# Mutating a nanobody against a bacterial thioredoxin domain-containing protein

The target is a bacterial thioredoxin domain-containing protein, or possibly one domain of it.

Target sequence: MKVIKINSLWCPACLIMNNLLDKVKDKYALDIIDYDYDEDHEKIKIYNIGKILPVIIFLDNNNKEIKRIIGELKIKELTKILDNLERGF

Starting nanobody, numbered sequentially like the target: QVQLVESGGGSVQPGESLRLSCQASGRLSSLTTVAWYRQAPGKQRELVARIGSRGSTDYGDSAWGRFTISRDNTRNTVYLQMTSLNVEDTAVYYCNGESFSPRRSTRPDDYWGRGTQVTVSS

Co-folded model of the target and the binder:
Amino acid sequence: MKVIKINSLWCPACLIMNNLLDKVKDKYALDIIDYDYDEDHEKIKIYNIGKILPVIIFLDNNNKEIKRIIGELKIKELTKILDNLERGF
Amino acid sequence: QVQLVESGGGSVQPGESLRLSCQASGRLSSLTTVAWYRQAPGKQRELVARIGSRGSTDYGDSAWGRFTISRDNTRNTVYLQMTSLNVEDTAVYYCNGESFSPRRSTRPDDYWGRGTQVTVSS
Repeated sequence: MKVIKINSLWCPACLIMNNLLDKVKDKYALDIIDYDYDEDHEKIKIYNIGKILPVIIFLDNNNKEIKRIIGELKIKELTKILDNLERGF
Repeated sequence: QVQLVESGGGSVQPGESLRLSCQASGRLSSLTTVAWYRQAPGKQRELVARIGSRGSTDYGDSAWGRFTISRDNTRNTVYLQMTSLNVEDTAVYYCNGESFSPRRSTRPDDYWGRGTQVTVSS
């Protein structure tokens, strides 16, 4: 499953979500690209990112967005979302 | 690996138009974005236009209002239509593509064409 993750260096919620995604990435076979909100500002304009971070965008095999998560979640909320995305393929 | 090949460059007079083409080996849908960059002599490479897989676009300041990026998935080609060209548009134009890495790197894989020269002179 393809994932675009937009974070920044001074973002506590981003650190929390990074750790959660690391715990589950192998189980769900997540392929993750990280962008920095500030350093990659030009590249991420096409994703229409607001001011709340992190933004986590799930893509299908044709690079079409199928789900977006904004901010931090708990592990149970994240795994529920991931289980639903696997079923909706 | 993806290869990108630019074409359509050449010499034109101010006010004229050109259409650049960037043809990808494999499928364009494997790329998350495709962009045109340009580099004039003595200047840094700058963004001209970017297009996402869903067709969303973003333009650099120098291109706004004069240039249009588009994609044709059936021809595996991204175009840059340039109008109202002036001498300041003289540069080598490069096609760039980004994709997910097969090695699960958190940085996108980055592909560059060799570039095509555009020269605007009277």

All structures and binding effects described here are computed predictions, not measurements.

## Step 1: Threonine 33 to phenylalanine, glutamate 98 to glutamine

The nanobody's Thr33, in CDR1, rests against Ile46 on a target helix. Glu98, in CDR3, hydrogen-bonds to target Tyr35 and forms a salt bridge with target Lys43.

By the model, the double mutant is far less likely to bind, so the starting design remains the parent sequence. No reliable pose emerges. Glutamine gives up the charge that pairs with the lysine, and phenylalanine may crowd the helix, but either could be responsible.

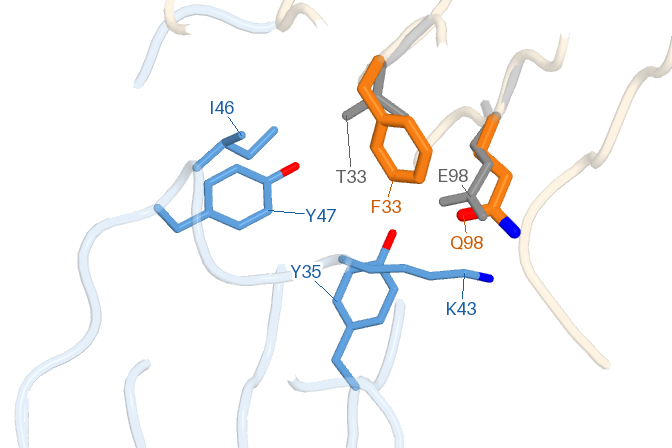
Thr33 to Phe and Glu98 to Gln near target Tyr35, Lys43 and Ile46, with old side chains gray, new ones orange and target residues blue. Throughout, dashed lines are the polar contacts of just the one model drawn; the text goes by what most predictions agree on, which may be fewer bonds.

## Step 2: Serine 29 to threonine, arginine 107 to alanine

Ser29 in CDR1 hydrogen-bonds through its backbone to target Asn63. Arg107 in CDR3 bonds to the backbone of target Asp34 and pairs with Asp40, though it also sits near the target's positive Lys43.

Predicted binding becomes much less likely, and both mutations are dropped. The model cannot place this variant with confidence. Losing the arginine's polar contacts is a plausible cause, although the extra methyl group at position 29 may contribute.

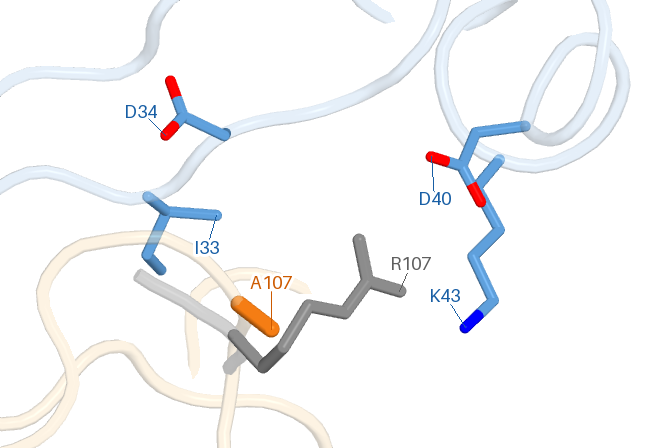
Arg107 to Ala, shown with target Asp34, Asp40 and Lys43.

## Step 3: Arginine 50 to histidine

Arg50 in CDR2 lies along Lys43 and Ile46 of the target helix.

The model rates the mutant less likely to bind, and arginine stays. The docking is uncertain, but histidine is shorter and mostly neutral, so it probably neither covers the helix as well nor complements the nearby target Glu42.

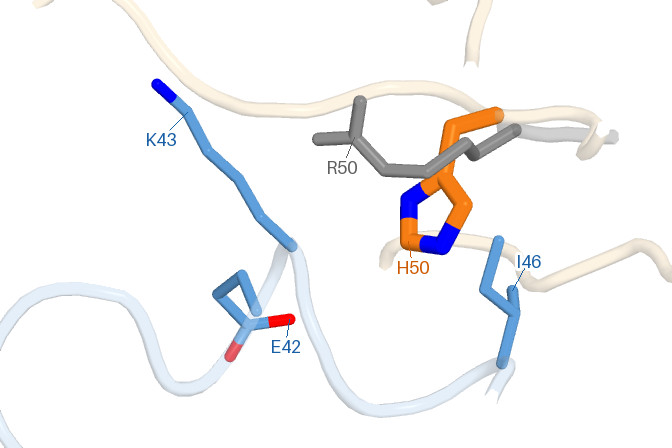
Arg50 to His beside target Glu42, Lys43 and Ile46.

## Step 4: Threonine 57 to arginine, phenylalanine 100 to tryptophan

Thr57 in CDR2 only grazes target Ile46. Phe100 in CDR3 nestles among the target's strands, touching Lys2, Val3, Asp31, Ile32, Ile33 and Leu59.

This pair is less likely to bind in the prediction and is set aside. There is no dependable structure to inspect. Tryptophan may be too large for the site, or the new arginine may be unwelcome near the helix's lysines.

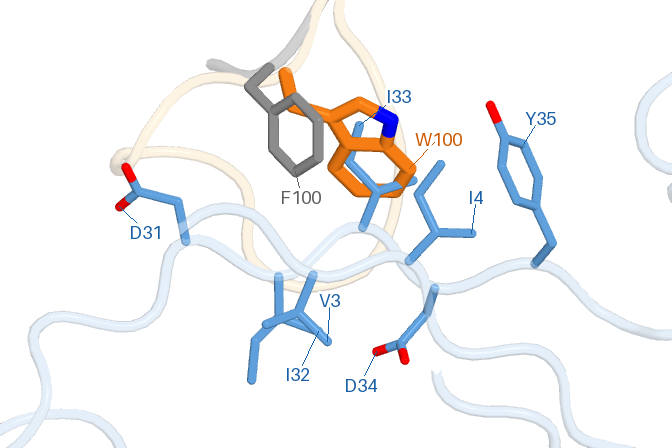
Phe100 to Trp among target residues including Val3, Asp31, Ile32 and Ile33.

## Step 5: Threonine 32 to serine

Thr32 in CDR1 makes only glancing contact with target Tyr47 and Asn63.

Computed chances of binding fall sharply, so the parent sequence keeps threonine. The variant has no well-defined pose, and such light contacts do not explain the drop. Threonine's branched side chain may help hold CDR1 in shape.

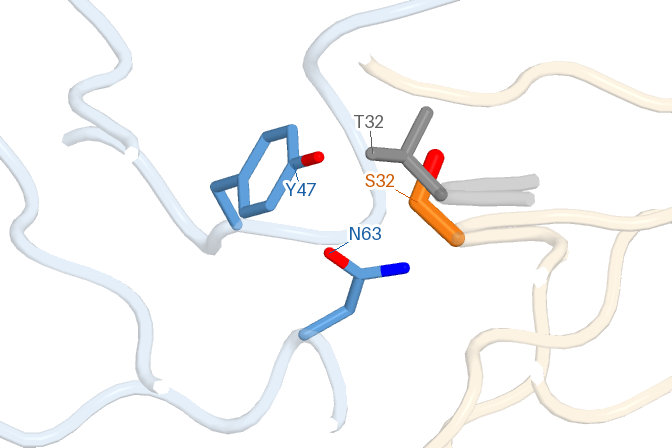
Thr32 to Ser near target Tyr47 and Asn63.

## Step 6: Aspartate 110 to glutamate

Asp110 in CDR3 has no consistent contact with the target.

With glutamate, the nanobody is far more likely to bind, according to the model, and this becomes the parent sequence. Glu110 forms a salt bridge with target Lys43. The charge is unchanged, so the benefit probably comes from reach: an extra methylene brings the carboxylate to a lysine that also has the nanobody's positive Arg107 close by.

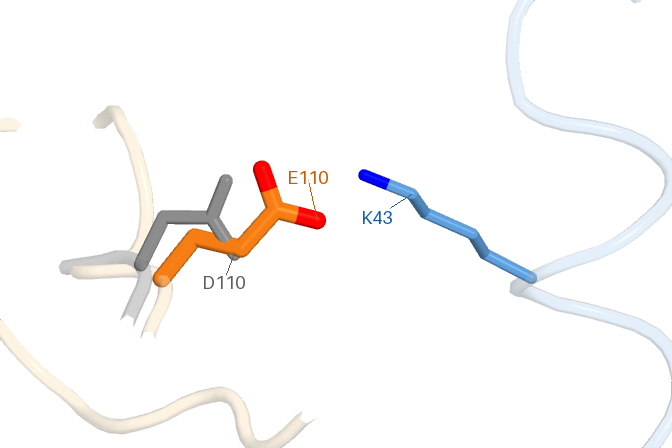
Asp110 to Glu, shown with target Lys43.

## Step 7: Leucine 31 to phenylalanine, proline 108 to phenylalanine

In the current parent sequence, Leu31 of CDR1 brushes target Asn63, while Pro108 of CDR3 sits against target Ile33 and Tyr35.

The prediction makes this variant much less likely to bind, and neither mutation is kept. Its placement is unresolved. Replacing proline adds bulk and removes a backbone restraint, which could disturb CDR3, but the ring at position 31 may be just as disruptive.

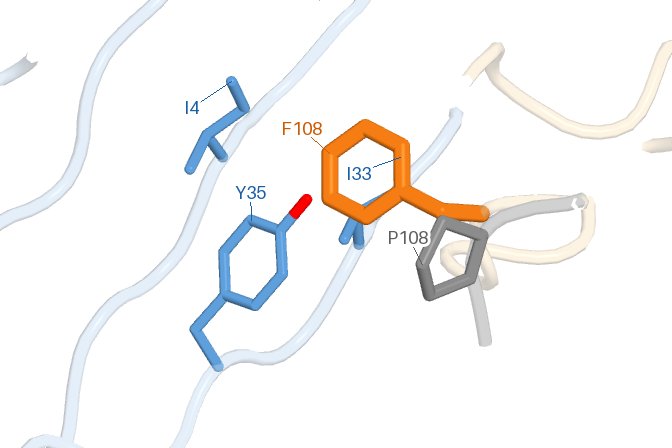
Pro108 to Phe beside target Ile4, Ile33 and Tyr35.

## Step 8: Arginine 54 to alanine, threonine 106 to serine

Arg54 in CDR2 forms a salt bridge with target Glu65 but also approaches target Arg68, a like charge. Thr106 in CDR3 touches target Asp34, and their backbones are hydrogen-bonded.

Together, the mutations make binding more likely by the model, and both join the parent sequence. Ala54 just reaches target Lys64, while Ser106 makes backbone hydrogen bonds with target Ile32 as well as Asp34. Relief of charge repulsion or a closer fit against the strand could explain the gain; this step cannot separate them.

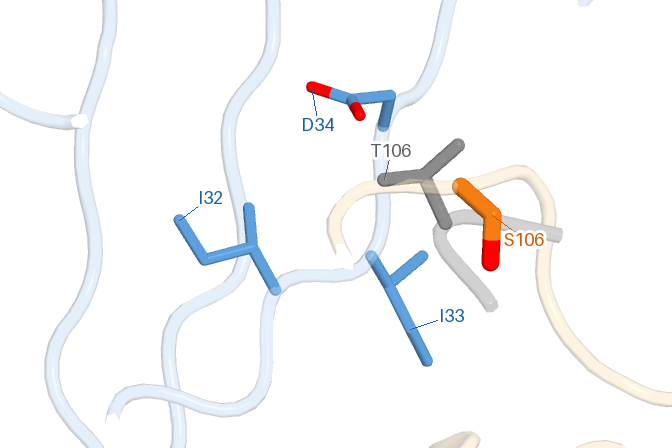
Thr106 to Ser along target Ile32, Ile33 and Asp34.

## Step 9: Alanine 54 to valine

The newly installed Ala54 has only a faint contact with Lys64, in a target loop.

The modelled likelihood of binding is about the same, so alanine remains. Valine does lean more fully on the lysine. Elsewhere, the nanobody's Ser56 picks up a contact with target Ile46 as Thr33 loses its own, suggesting a small rearrangement with no net benefit.

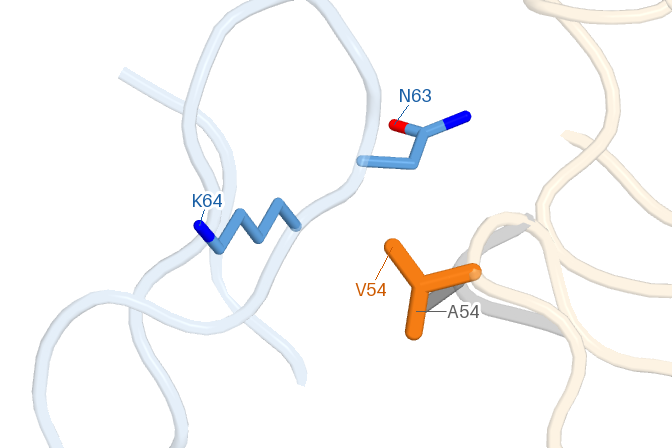
Ala54 to Val near target Asn63 and Lys64.

## Step 10: Serine 106 to alanine

The backbone of Ser106 in CDR3 is hydrogen-bonded to those of target Ile32 and Asp34.

The model finds the mutant about as likely to bind as the parent sequence, which is retained. Ala106 keeps the bond to Asp34 and loses the one to Ile32. Neither that lost bond nor the serine hydroxyl seems essential, which fits a position that works mainly through backbone pairing with Asp34.

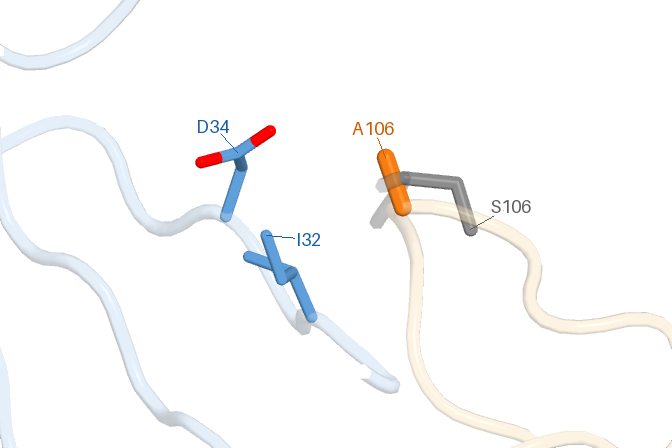
Ser106 to Ala beside target Ile32 and Asp34.

## Step 11: Phenylalanine 100 to leucine

Phe100 still occupies its site on the target's strands, against Val3, Ile33, Leu59 and their neighbors.

Leucine leaves the nanobody far less likely to bind in the model and is not adopted. No convincing pose is found. Because this mutation comes alone, it suggests that hydrophobicity is not enough here: the site appears to need the size and flat face of the phenyl ring.

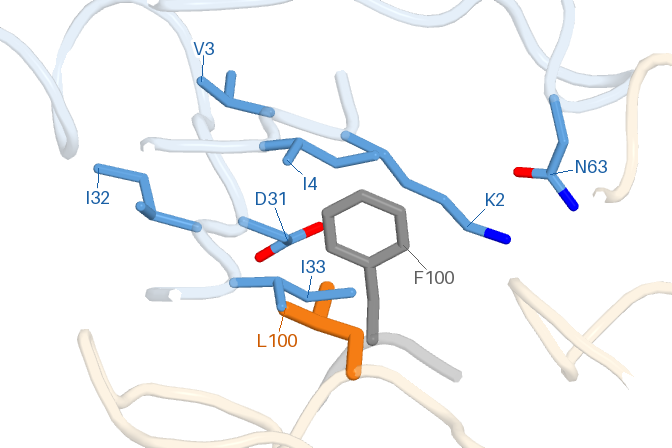
Phe100 to Leu among target residues including Lys2, Val3, Asp31 and Ile33.

## Step 12: Serine 53 to asparagine

Ser53 in CDR2 touches target Asn63 and hydrogen-bonds to its backbone.

Predicted binding is essentially unchanged, and serine stays. Asn53 still touches Asn63 but bonds to the backbone of target Asn62 instead. The loop apparently offers alternative partners for a small polar side chain, making this an even trade.

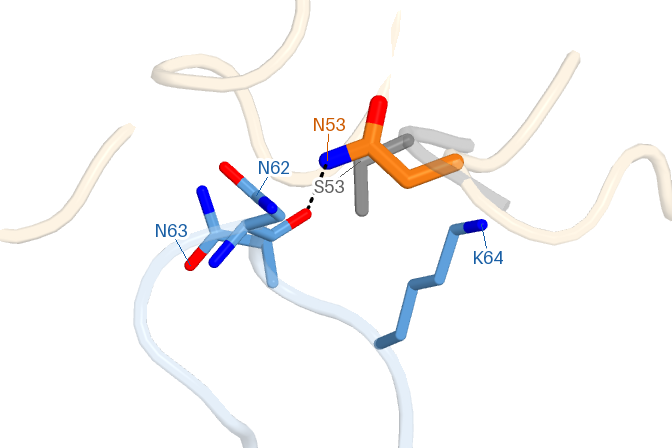
Ser53 to Asn next to target Asn62, Asn63 and Lys64.

## Step 13: Arginine 50 to tyrosine, glycine 52 to phenylalanine

Both positions are in CDR2. Arg50 now forms a salt bridge with target Glu42 while lying against Lys43 and Ile46, and Gly52 skims the same isoleucine.

Binding is far less likely for this variant, by the model, so both mutations are discarded. The predicted arrangement is unreliable. Like histidine earlier, tyrosine lacks arginine's firm positive charge, but a large ring in place of glycine could also obstruct the helix.

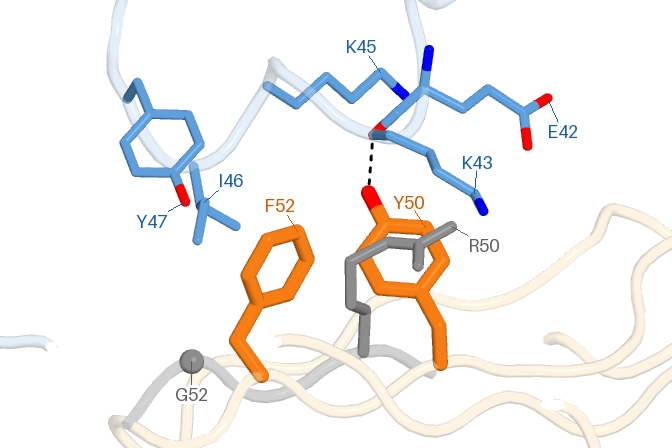
Arg50 to Tyr and Gly52 to Phe facing target Glu42, Lys43, Lys45, Ile46 and Tyr47.

## Step 14: Aspartate 58 to valine

Asp58 in CDR2 rests against target Lys45 without forming a salt bridge.

The valine variant is predicted to be more likely to bind and becomes the parent sequence. Val58 contacts both Lys45 and Ile46, and the nanobody's framework Tyr37 gains a contact with target Glu42. A nonpolar side chain probably suits the isoleucine and the lysine's hydrocarbon stem better than a carboxylate does.

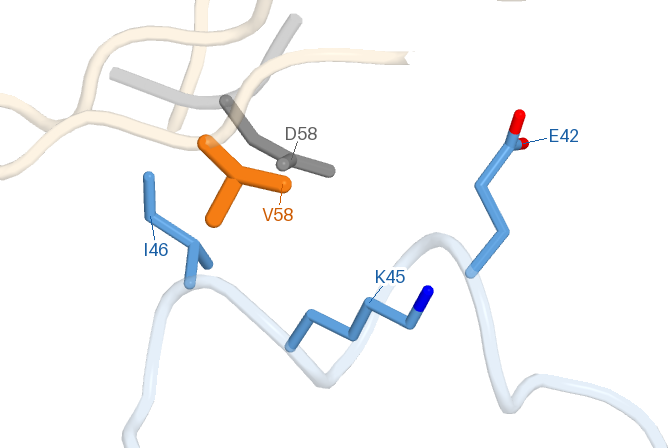
Asp58 to Val, shown with target Glu42, Lys45 and Ile46.

## Step 15: Arginine 27 to proline

Arg27 in CDR1 makes no lasting contact with the target.

The model sees no real difference in the chance of binding, and the parent sequence stands. Pro27 does not engage the target either. The nanobody's Leu31 gains a backbone hydrogen bond to target Asn63 while Ser53 loses its bond to that residue, changes that may offset each other.

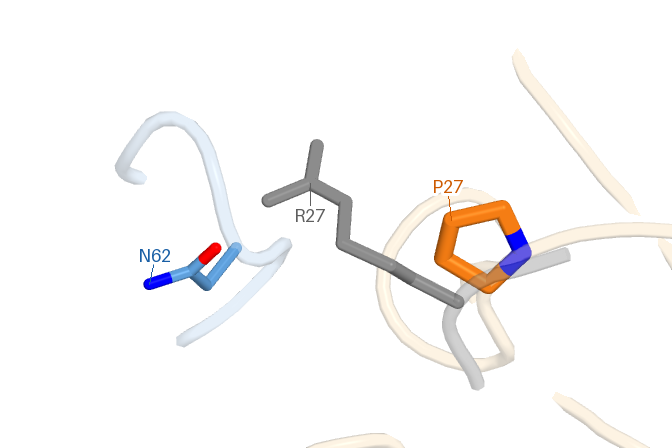
Arg27 to Pro, shown with target Asn62.

## Step 16: Serine 101 to glutamate

Ser101, next to Phe100 in CDR3, lightly touches target Asp31.

This mutation makes the nanobody much less likely to bind, as modelled, and is left out. Glu101 has no steady partner on the target. Repulsion from Asp31 or a change in loop shape could be the cause, though the contacts establish neither.

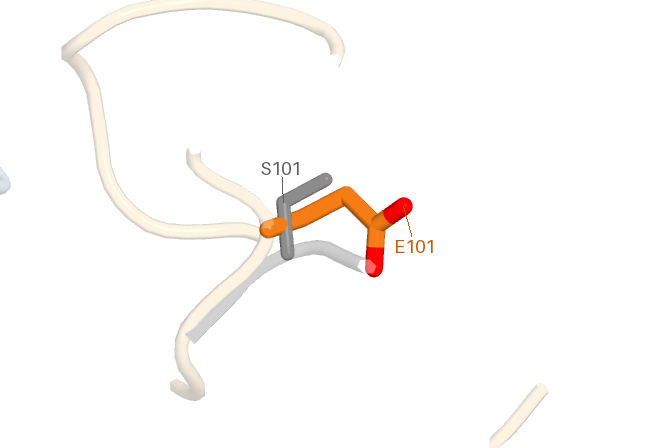
Ser101 to Glu, with no target residue close enough to be drawn.

## Step 17: Threonine 32 to serine

The mutation from step 5 returns in the current parent sequence, where Thr32 sits against target Asn63.

By the model, serine is again less likely to bind, though by a smaller margin, and threonine stays. Ser32 only grazes target Ile33 and Asn63. The nanobody's Ser53 trades its bond to the Asn63 backbone for another with that residue, while Phe100 gains contact with target Ile4, and Arg103 with target Ala29. These additions do not compensate, suggesting that threonine's methyl group helps shape or seat CDR1.

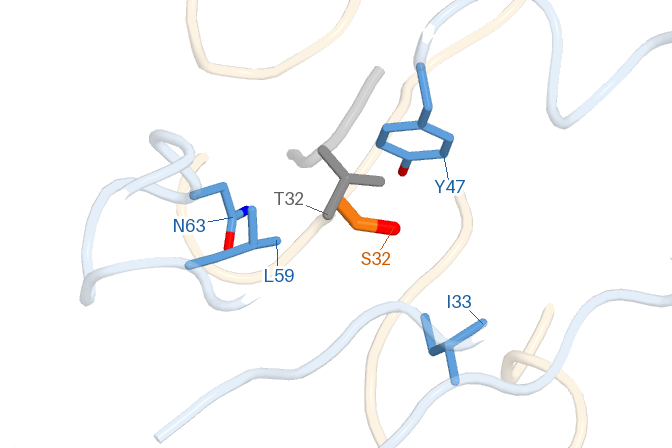
Thr32 to Ser near target Ile33, Tyr47, Leu59 and Asn63.

## The final design

The best design is the one from step 14. It carries arginine 54 to alanine, aspartate 58 to valine, threonine 106 to serine and aspartate 110 to glutamate. The model places it confidently and rates it far more likely to bind than the starting nanobody.

Final sequence: QVQLVESGGGSVQPGESLRLSCQASGRLSSLTTVAWYRQAPGKQRELVARIGSAGSTVYGDSAWGRFTISRDNTRNTVYLQMTSLNVEDTAVYYCNGESFSPRRSSRPDEYWGRGTQVTVSS

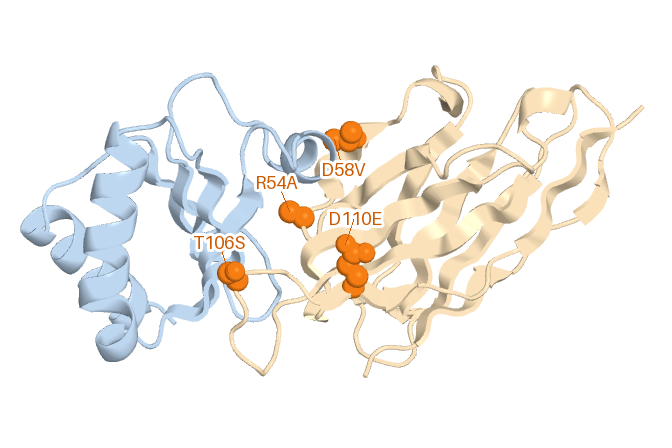
The final complex, with the target pale blue, the nanobody pale orange and side chains that differ from the start as orange spheres.

## What the predictions favor against this target

On the target helix, the predictions favor matched charges beside nonpolar contact. Target Lys43 pairs with the nanobody's Glu98 and Glu110, with glutamate strongly preferred to aspartate at 110. Target Glu42 takes a salt bridge from Arg50 and a hydrogen bond from Tyr37, while target Lys45 and Ile46 suit a compact hydrophobic residue such as Val58.

On the target's strands, the favored anchor is phenylalanine at nanobody position 100, against Val3, Ile33 and Leu59. A small residue at 106 pairs its backbone with target Asp34, Arg107 reaches target Asp40, and Pro108 covers target Ile33 and Tyr35. The target loop around Asn63 is met by the CDR1 backbone, Thr32 and a small polar residue at 53. Nanobody positions 27 and 54 appear more forgiving.

The predictions argue against serine at 32, histidine at 50, leucine at 100 and glutamate at 101. Every variant that introduces a large aromatic residue also fares worse, but each carries a second mutation, so added bulk is a reason for caution rather than an established cause.